# Tuning a nanobody against a four-helix bundle

The target is a four-helix bundle protein from Gemmatimonas. Its binding site is a helical surface where small and nonpolar side chains lie beside several acidic ones.

Target sequence: MWQRAQSFAAAVYGATTTMRGRDVVSLRSQLRRASQSIAANIAEGANAAGARDFARYLQISIGSASETESHLDLARRTSVVDDAVAMPLIDEVVEIRRMLIVLRRRVLAG

Starting nanobody sequence: DVQLQESGGGLVQAGGSLRLSCAASGSVSSFFSIGWWRQAPGKEREFVARISSSGRITLADSVKGRFTISIDSAENTLALQMNRLKPEDTAVYYCFALSYNGYWGQGTQVTVSS

Predicted structure:
């Protein structure tokens, strides 16, 4: 999970490098922060003392994935990010979120 | 920098088949996403198909059941098998790869005659 989330964050960083100027700087910053938060909270949760704390960090990662998807969709709709770049990133963050939901359920069940 | 080279385009009658290939200077399985877009005369470029680095396939609705996308690991190429071609599939087909940057090929012409 962590490596996949980190690779995703790197791809978002690359995709947002062309977002220059004051009209888009806030969206770029929010995209980068939200995407990086996915991997960061997986790592924090992996060092948690127990399953309940791990599940709490995974829930934060799930929220960050949803926030990233929302920002990517806005970037695509406003043509700030090319569809060819935004569409596969949206697909990936949706998949990462699904995997995190499954992982969180397993952590709580077991 | 990544270089992409498409091949396999040409003229085919409706109902026929073509196979497009895209060769990359790096490993095709290492891209975050690699796939095909097309642009018909007077139209905007549209998505056709892609494969993620995890092997997940996404196809445009207009080509589902007719087109198959795959990676040939032995040849290090991306392939698009196009079956039951229609005149509306006539377009320039572009390979696109996404890693840290996005990279476009030069395109290959596919013409489907009625």

All structures and effects on binding are predictions, presumably reasonable but never measured. Residues are numbered sequentially along each chain, not by an antibody scheme. Each variant is made from and compared with the current lead, initially the starting nanobody.

## 1. Tyr100→Val

The change Tyr100→Val, in the binder's CDR3 loop, scores about level with the current lead and is not kept. Tyrosine only grazes target Ala10 and Gly14, and valine is similarly peripheral, although it also brushes target Ala11 and Ala15. The ring therefore seems to contribute little. A hydrogen bond from binder Thr58 to target Asp91 disappears without evident cost.

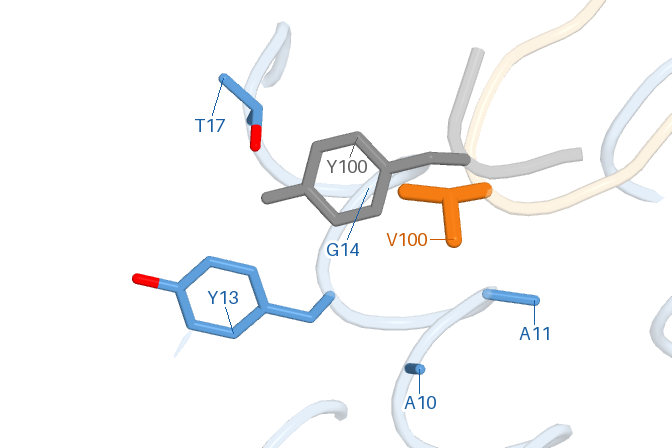
Tyr100→Val near target Ala10, Ala11 and Gly14, with the old side chain gray, the new one orange and target residues blue. Here and below, any dashes link polar atoms that lie close in one sampled model; some don't hold up in repeat predictions, and the text doesn't count them.

## 2. Phe32→Tyr/Phe96→Leu/Tyr100→Gln

With Phe32→Tyr/Phe96→Leu/Tyr100→Gln, computed binding goes down sharply, and the variant is dropped. In CDR1, Tyr32 rests against target Ala11, Pro88, Leu89 and Glu92, as phenylalanine does. In CDR3, Leu96 still meets target Ala84, and Gln100 settles against target Ala10. Binder framework residue Trp37 loses contact with target Met87, but these modest differences do not identify which change is responsible.

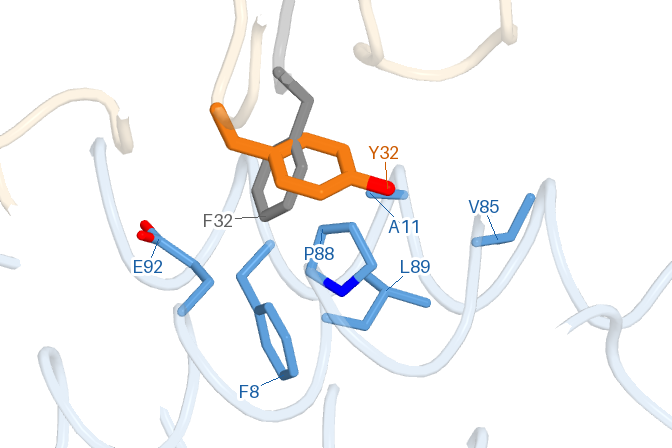
Phe32→Tyr beside target Ala11, Pro88, Leu89 and Glu92.

## 3. Ser33→Asp/Thr58→Ile/Tyr100→Arg

The combination Ser33→Asp/Thr58→Ile/Tyr100→Arg scores below the current lead, which stays. Asp33 retains serine's contact with target Pro88, Arg100 remains peripheral, and Ile58 in CDR2 lacks the hydroxyl that bonds to target Asp91. Binder Phe32 also loses its packing against target Pro88, and binder Arg56 its salt bridge to target Glu95. A carboxylate near an acidic surface may be unwelcome, but its effect is not isolated.

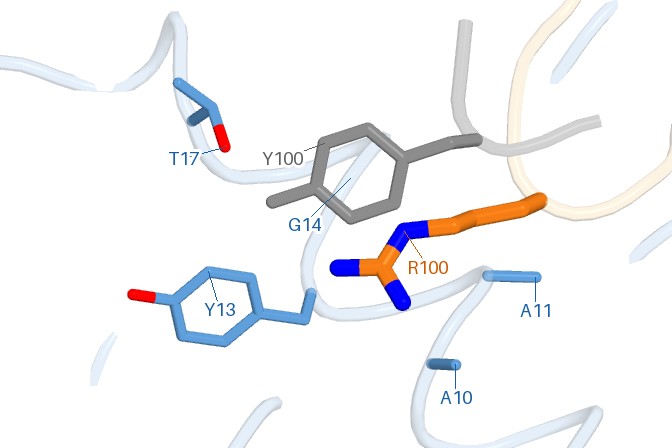
Tyr100→Arg near target Ala10, Ala11 and Gly14.

## 4. Phe96→Ile

The single change Phe96→Ile is strongly disfavored by the calculation and is discarded. Phenylalanine lies against target Ala84, whereas the variant has no reliably predicted position on the target. Alanine's small side chain lets a flat ring approach the helix closely, and the branched isoleucine probably cannot reproduce that fit.

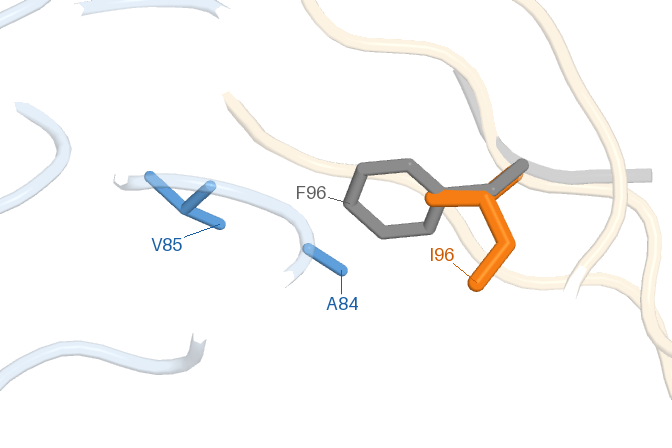
Phe96→Ile with target Ala84 and Val85.

## 5. Arg50→Ile

The variant carrying Arg50→Ile is expected to be a much weaker binder, so arginine stays. This CDR2 residue lies across target Met87 and Pro88 and forms a salt bridge with target Asp91. With isoleucine, no dependable complex emerges. A short hydrocarbon presumably fails because it offers neither arginine's reach nor its charge.

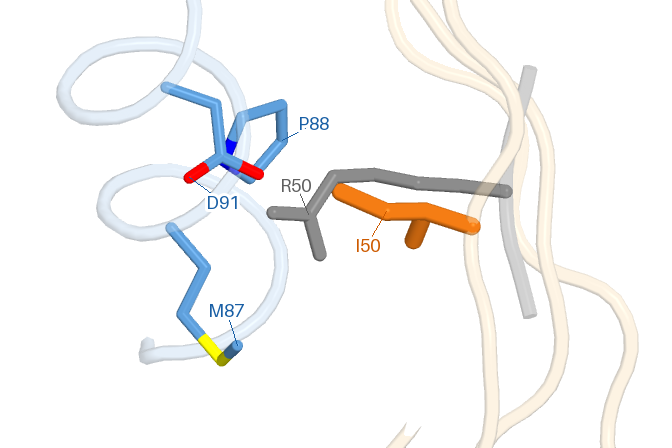
Arg50→Ile with target Met87, Pro88 and Asp91.

## 6. Phe96→Trp

Phe96→Trp scores far below the current lead and is set aside. Tryptophan keeps the contact with target Ala84, donates a hydrogen bond to that residue's backbone and reaches target Val85. These added contacts do not explain the outcome. The larger ring may fit poorly among its neighbors, a reminder that more contact need not mean a better design.

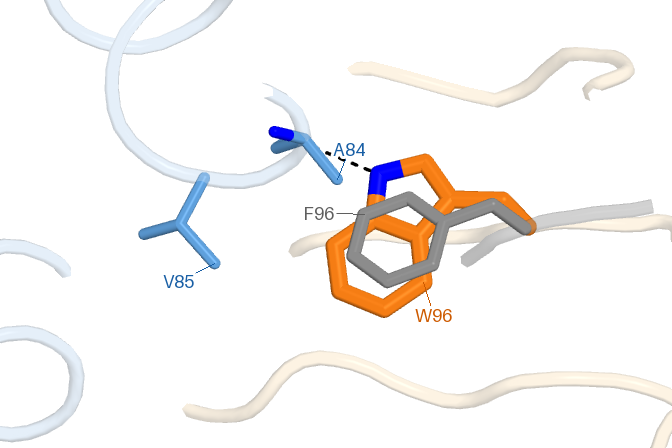
Phe96→Trp with target Ala84 and Val85.

## 7. Thr58→Ser

After Thr58→Ser, computed binding is essentially unchanged, and the current lead stands. Threonine hydrogen-bonds to target Asp91, while serine, despite keeping a hydroxyl, only skims it. As in variant 1, this bond appears dispensable, perhaps because water can satisfy the same groups.

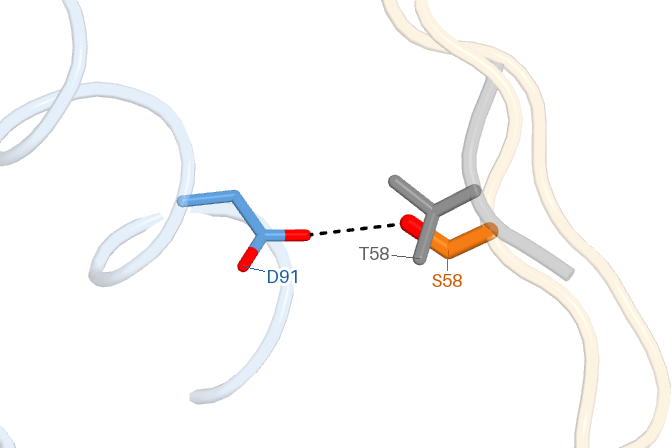
Thr58→Ser beside target Asp91.

## 8. Thr58→His/Phe96→Ala/Leu98→Val

The calculation heavily disfavors Thr58→His/Phe96→Ala/Leu98→Val, and none of it is kept. The original residues contact target Asp91, Ala84, and the Val85 and Pro88 pair, respectively, but the variant cannot be placed with confidence. Shrinking both CDR3 side chains plausibly hollows out the nonpolar interface, although the histidine could also contribute.

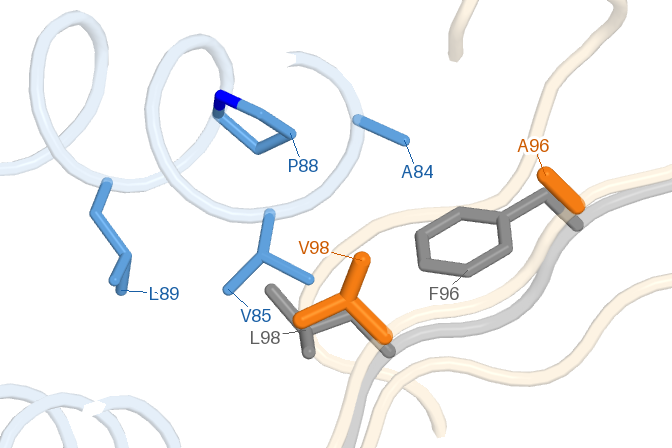
Leu98→Val and Phe96→Ala with target Ala84, Val85, Pro88 and Leu89.

## 9. Ser33→Asp/Leu98→Ile/Tyr100→Arg

For Ser33→Asp/Leu98→Ile/Tyr100→Arg, computed binding goes down steeply, leaving the current lead in place. Asp33 still meets target Pro88, and Arg100 merely brushes target Gly14. Ile98 keeps leucine's contact with target Val85 but loses Pro88, and binder Thr58 loses its hydrogen bond. Variant 3 shares the aspartate and arginine and suffers less, which suggests, without proving, that leucine's shape matters at position 98.

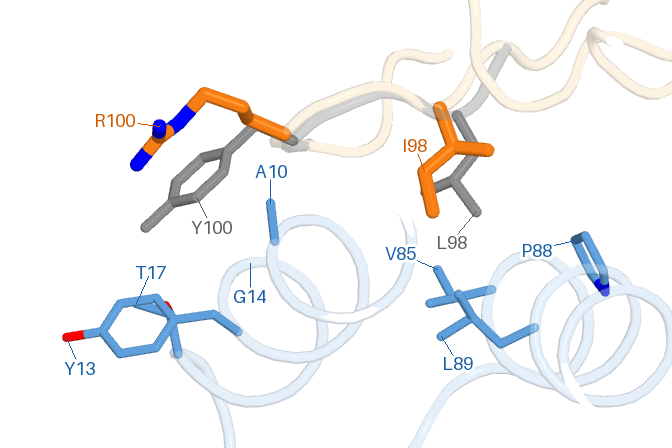
Leu98→Ile and Tyr100→Arg with target Ala10, Gly14, Val85 and Pro88.

## 10. Arg50→Gly/Ser99→Ile/Tyr100→Phe

Arg50→Gly/Ser99→Ile/Tyr100→Phe is expected to give a far weaker binder and is rejected. Its placement is too uncertain for new contacts to be read. In the current lead, Ser99 has no steady target contact and Tyr100 only marginal ones. Losing the arginine that pairs with target Asp91 is thus a likely cause, consistent with variant 5, though the changes are not separated here.

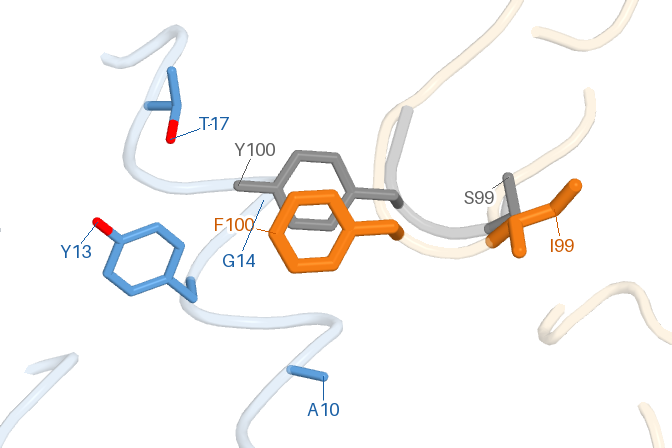
Tyr100→Phe and Ser99→Ile with target Ala10, Tyr13, Gly14 and Thr17.

## 11. Arg50→Lys

Arg50→Lys is disfavored by the calculation and is not carried forward. Lysine preserves the salt bridge with target Asp91 and the packing against Pro88, but gives up target Met87. The hydrogen bond from binder Thr58 also goes. The penalty is smaller than with isoleucine, suggesting that charge does part of the job and arginine's longer, flat-ended side chain adds useful packing.

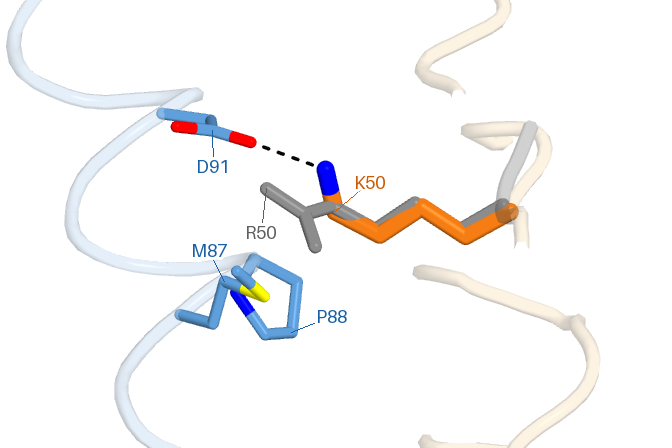
Arg50→Lys with target Met87, Pro88 and Asp91.

## 12. Phe32→Leu

Phe32→Leu is favored by the calculation, and this variant becomes the current lead. Leucine keeps contact with target Pro88 and Glu92 but no longer presses against target Ala11 or Leu89. Meanwhile, binder Ser54 gains a hydrogen bond to target Glu95, binder Arg56 is no longer close to the like-charged target Arg98, and binder Thr58 loses its bond to target Asp91. The smaller side chain may let the nanobody settle more comfortably along the helix.

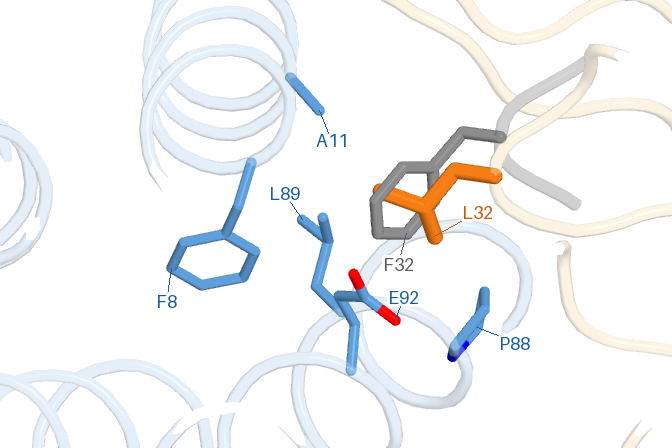
Phe32→Leu beside target Ala11, Pro88, Leu89 and Glu92.

## 13. Leu32→Phe/Thr58→Ser/Gly102→Ala

With Leu32→Phe/Thr58→Ser/Gly102→Ala, the design scores below the current lead, so Leu32 remains. The restored ring meets target Ser7, Phe8, Ala11 and Glu92 but leaves Pro88, and the bond from binder Ser54 to target Glu95 vanishes. Ser58, like the threonine, only grazes target Asp91, while Ala102 adds a faint touch on target Val85. Reversing the previous change could account for the decline, though the others may contribute.

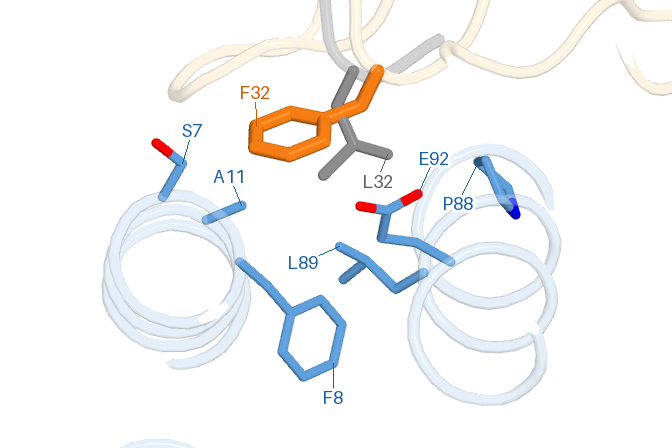
Leu32→Phe among target Ser7, Phe8, Ala11, Pro88 and Glu92.

## 14. Ser99→Ala

Ser99→Ala leaves computed binding about where it is and is not adopted. Both side chains make only glancing contact with target Ala11, so the hydroxyl seems unimportant. Binder Arg56 again approaches target Arg98 without a clear penalty, which suggests that their separation is not the main benefit in variant 12.

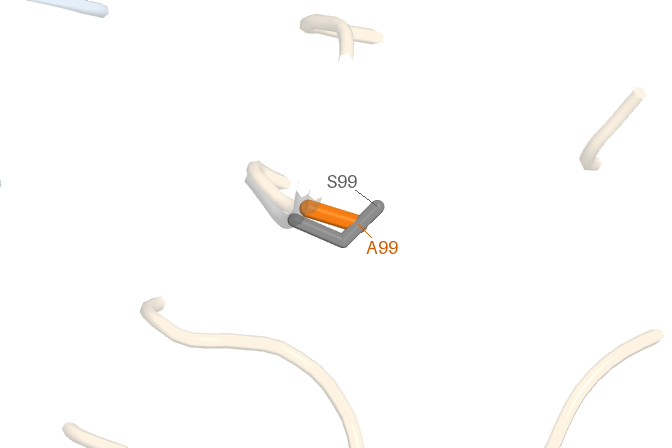
Ser99→Ala, with no target residue near enough to be drawn.

## 15. Phe96→Leu

On its own, Phe96→Leu scores far below the current lead, and phenylalanine is retained. Either residue rests against target Ala84, so the contacts do not explain the difference. Taken with isoleucine and tryptophan, the result points to a need for phenylalanine's particular size and flatness. It also offers a possible explanation for variant 2.

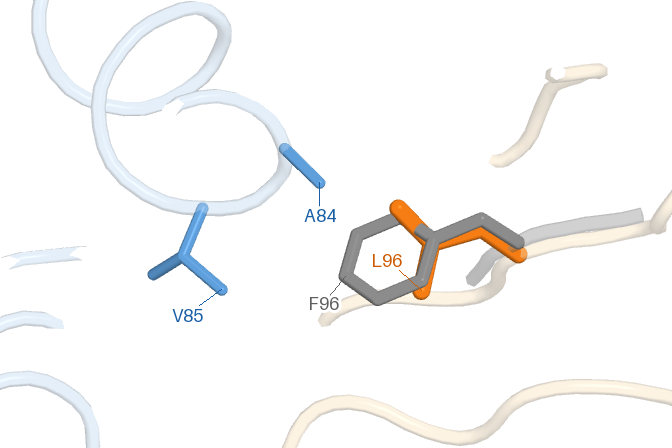
Phe96→Leu with target Ala84 and Val85.

## 16. Thr58→Arg/Ser99→Asn/Tyr100→Val

With Thr58→Arg/Ser99→Asn/Tyr100→Val, computed binding goes up, and all three changes are kept. Where threonine hardly reaches target Asp91, Arg58 lies against it and forms a salt bridge. Asn99 brushes target Ala11 and Val100 rests on target Ala10, much like their predecessors. Binder Leu32 gains contact with target Leu89, while binder Arg56 sits near target Arg98 again. The new charge pair is a plausible source of the gain, but no variant tests it alone.

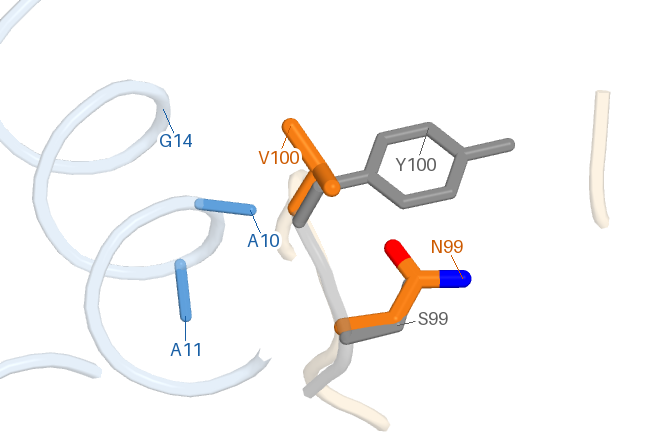
Tyr100→Val and Ser99→Asn near target Ala10, Ala11 and Gly14.

## The resulting design

The best design is variant 16, which carries Phe32→Leu/Thr58→Arg/Ser99→Asn/Tyr100→Val. It scores far above the starting nanobody, and its interface is predicted with confidence.

Final sequence: DVQLQESGGGLVQAGGSLRLSCAASGSVSSFLSIGWWRQAPGKEREFVARISSSGRIRLADSVKGRFTISIDSAENTLALQMNRLKPEDTAVYYCFALNVNGYWGQGTQVTVSS

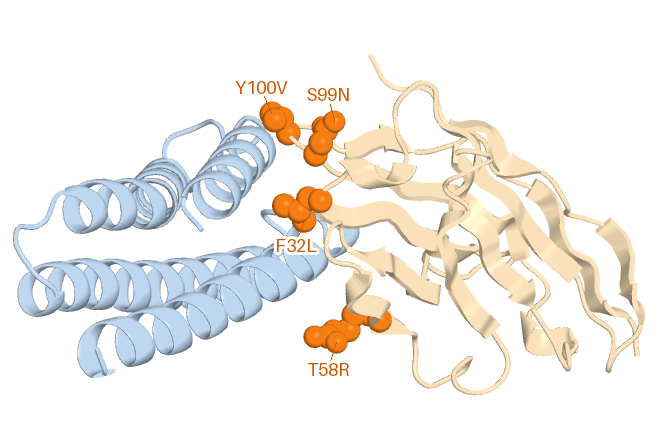
The final complex, with the target pale blue, the binder pale orange and side chains that differ from the start as orange spheres.

## What this target wants from a binder

The predictions favor closely fitted nonpolar side chains over target Ala84, Val85, Met87, Pro88 and Leu89. Binder Phe96 and Leu98 supply them, alongside framework Trp37, Phe47 and Trp104, with the small Ser33 against target Pro88. At binder position 32, leucine is preferred to phenylalanine.

They also favor long, positive side chains facing the acidic patch: binder Arg50 and Arg58 pair with target Asp91, and binder Arg56 with target Glu95. Of these arginines, only Arg50 is tested by single changes. Binder positions 99 and 100 lie at the rim and appear more tolerant.

The calculations argue against replacing Phe96, even with another hydrophobic residue, or Arg50, even with lysine. Aspartate at position 33 and valine or isoleucine at position 98 also look best avoided, although that evidence comes only from combined changes.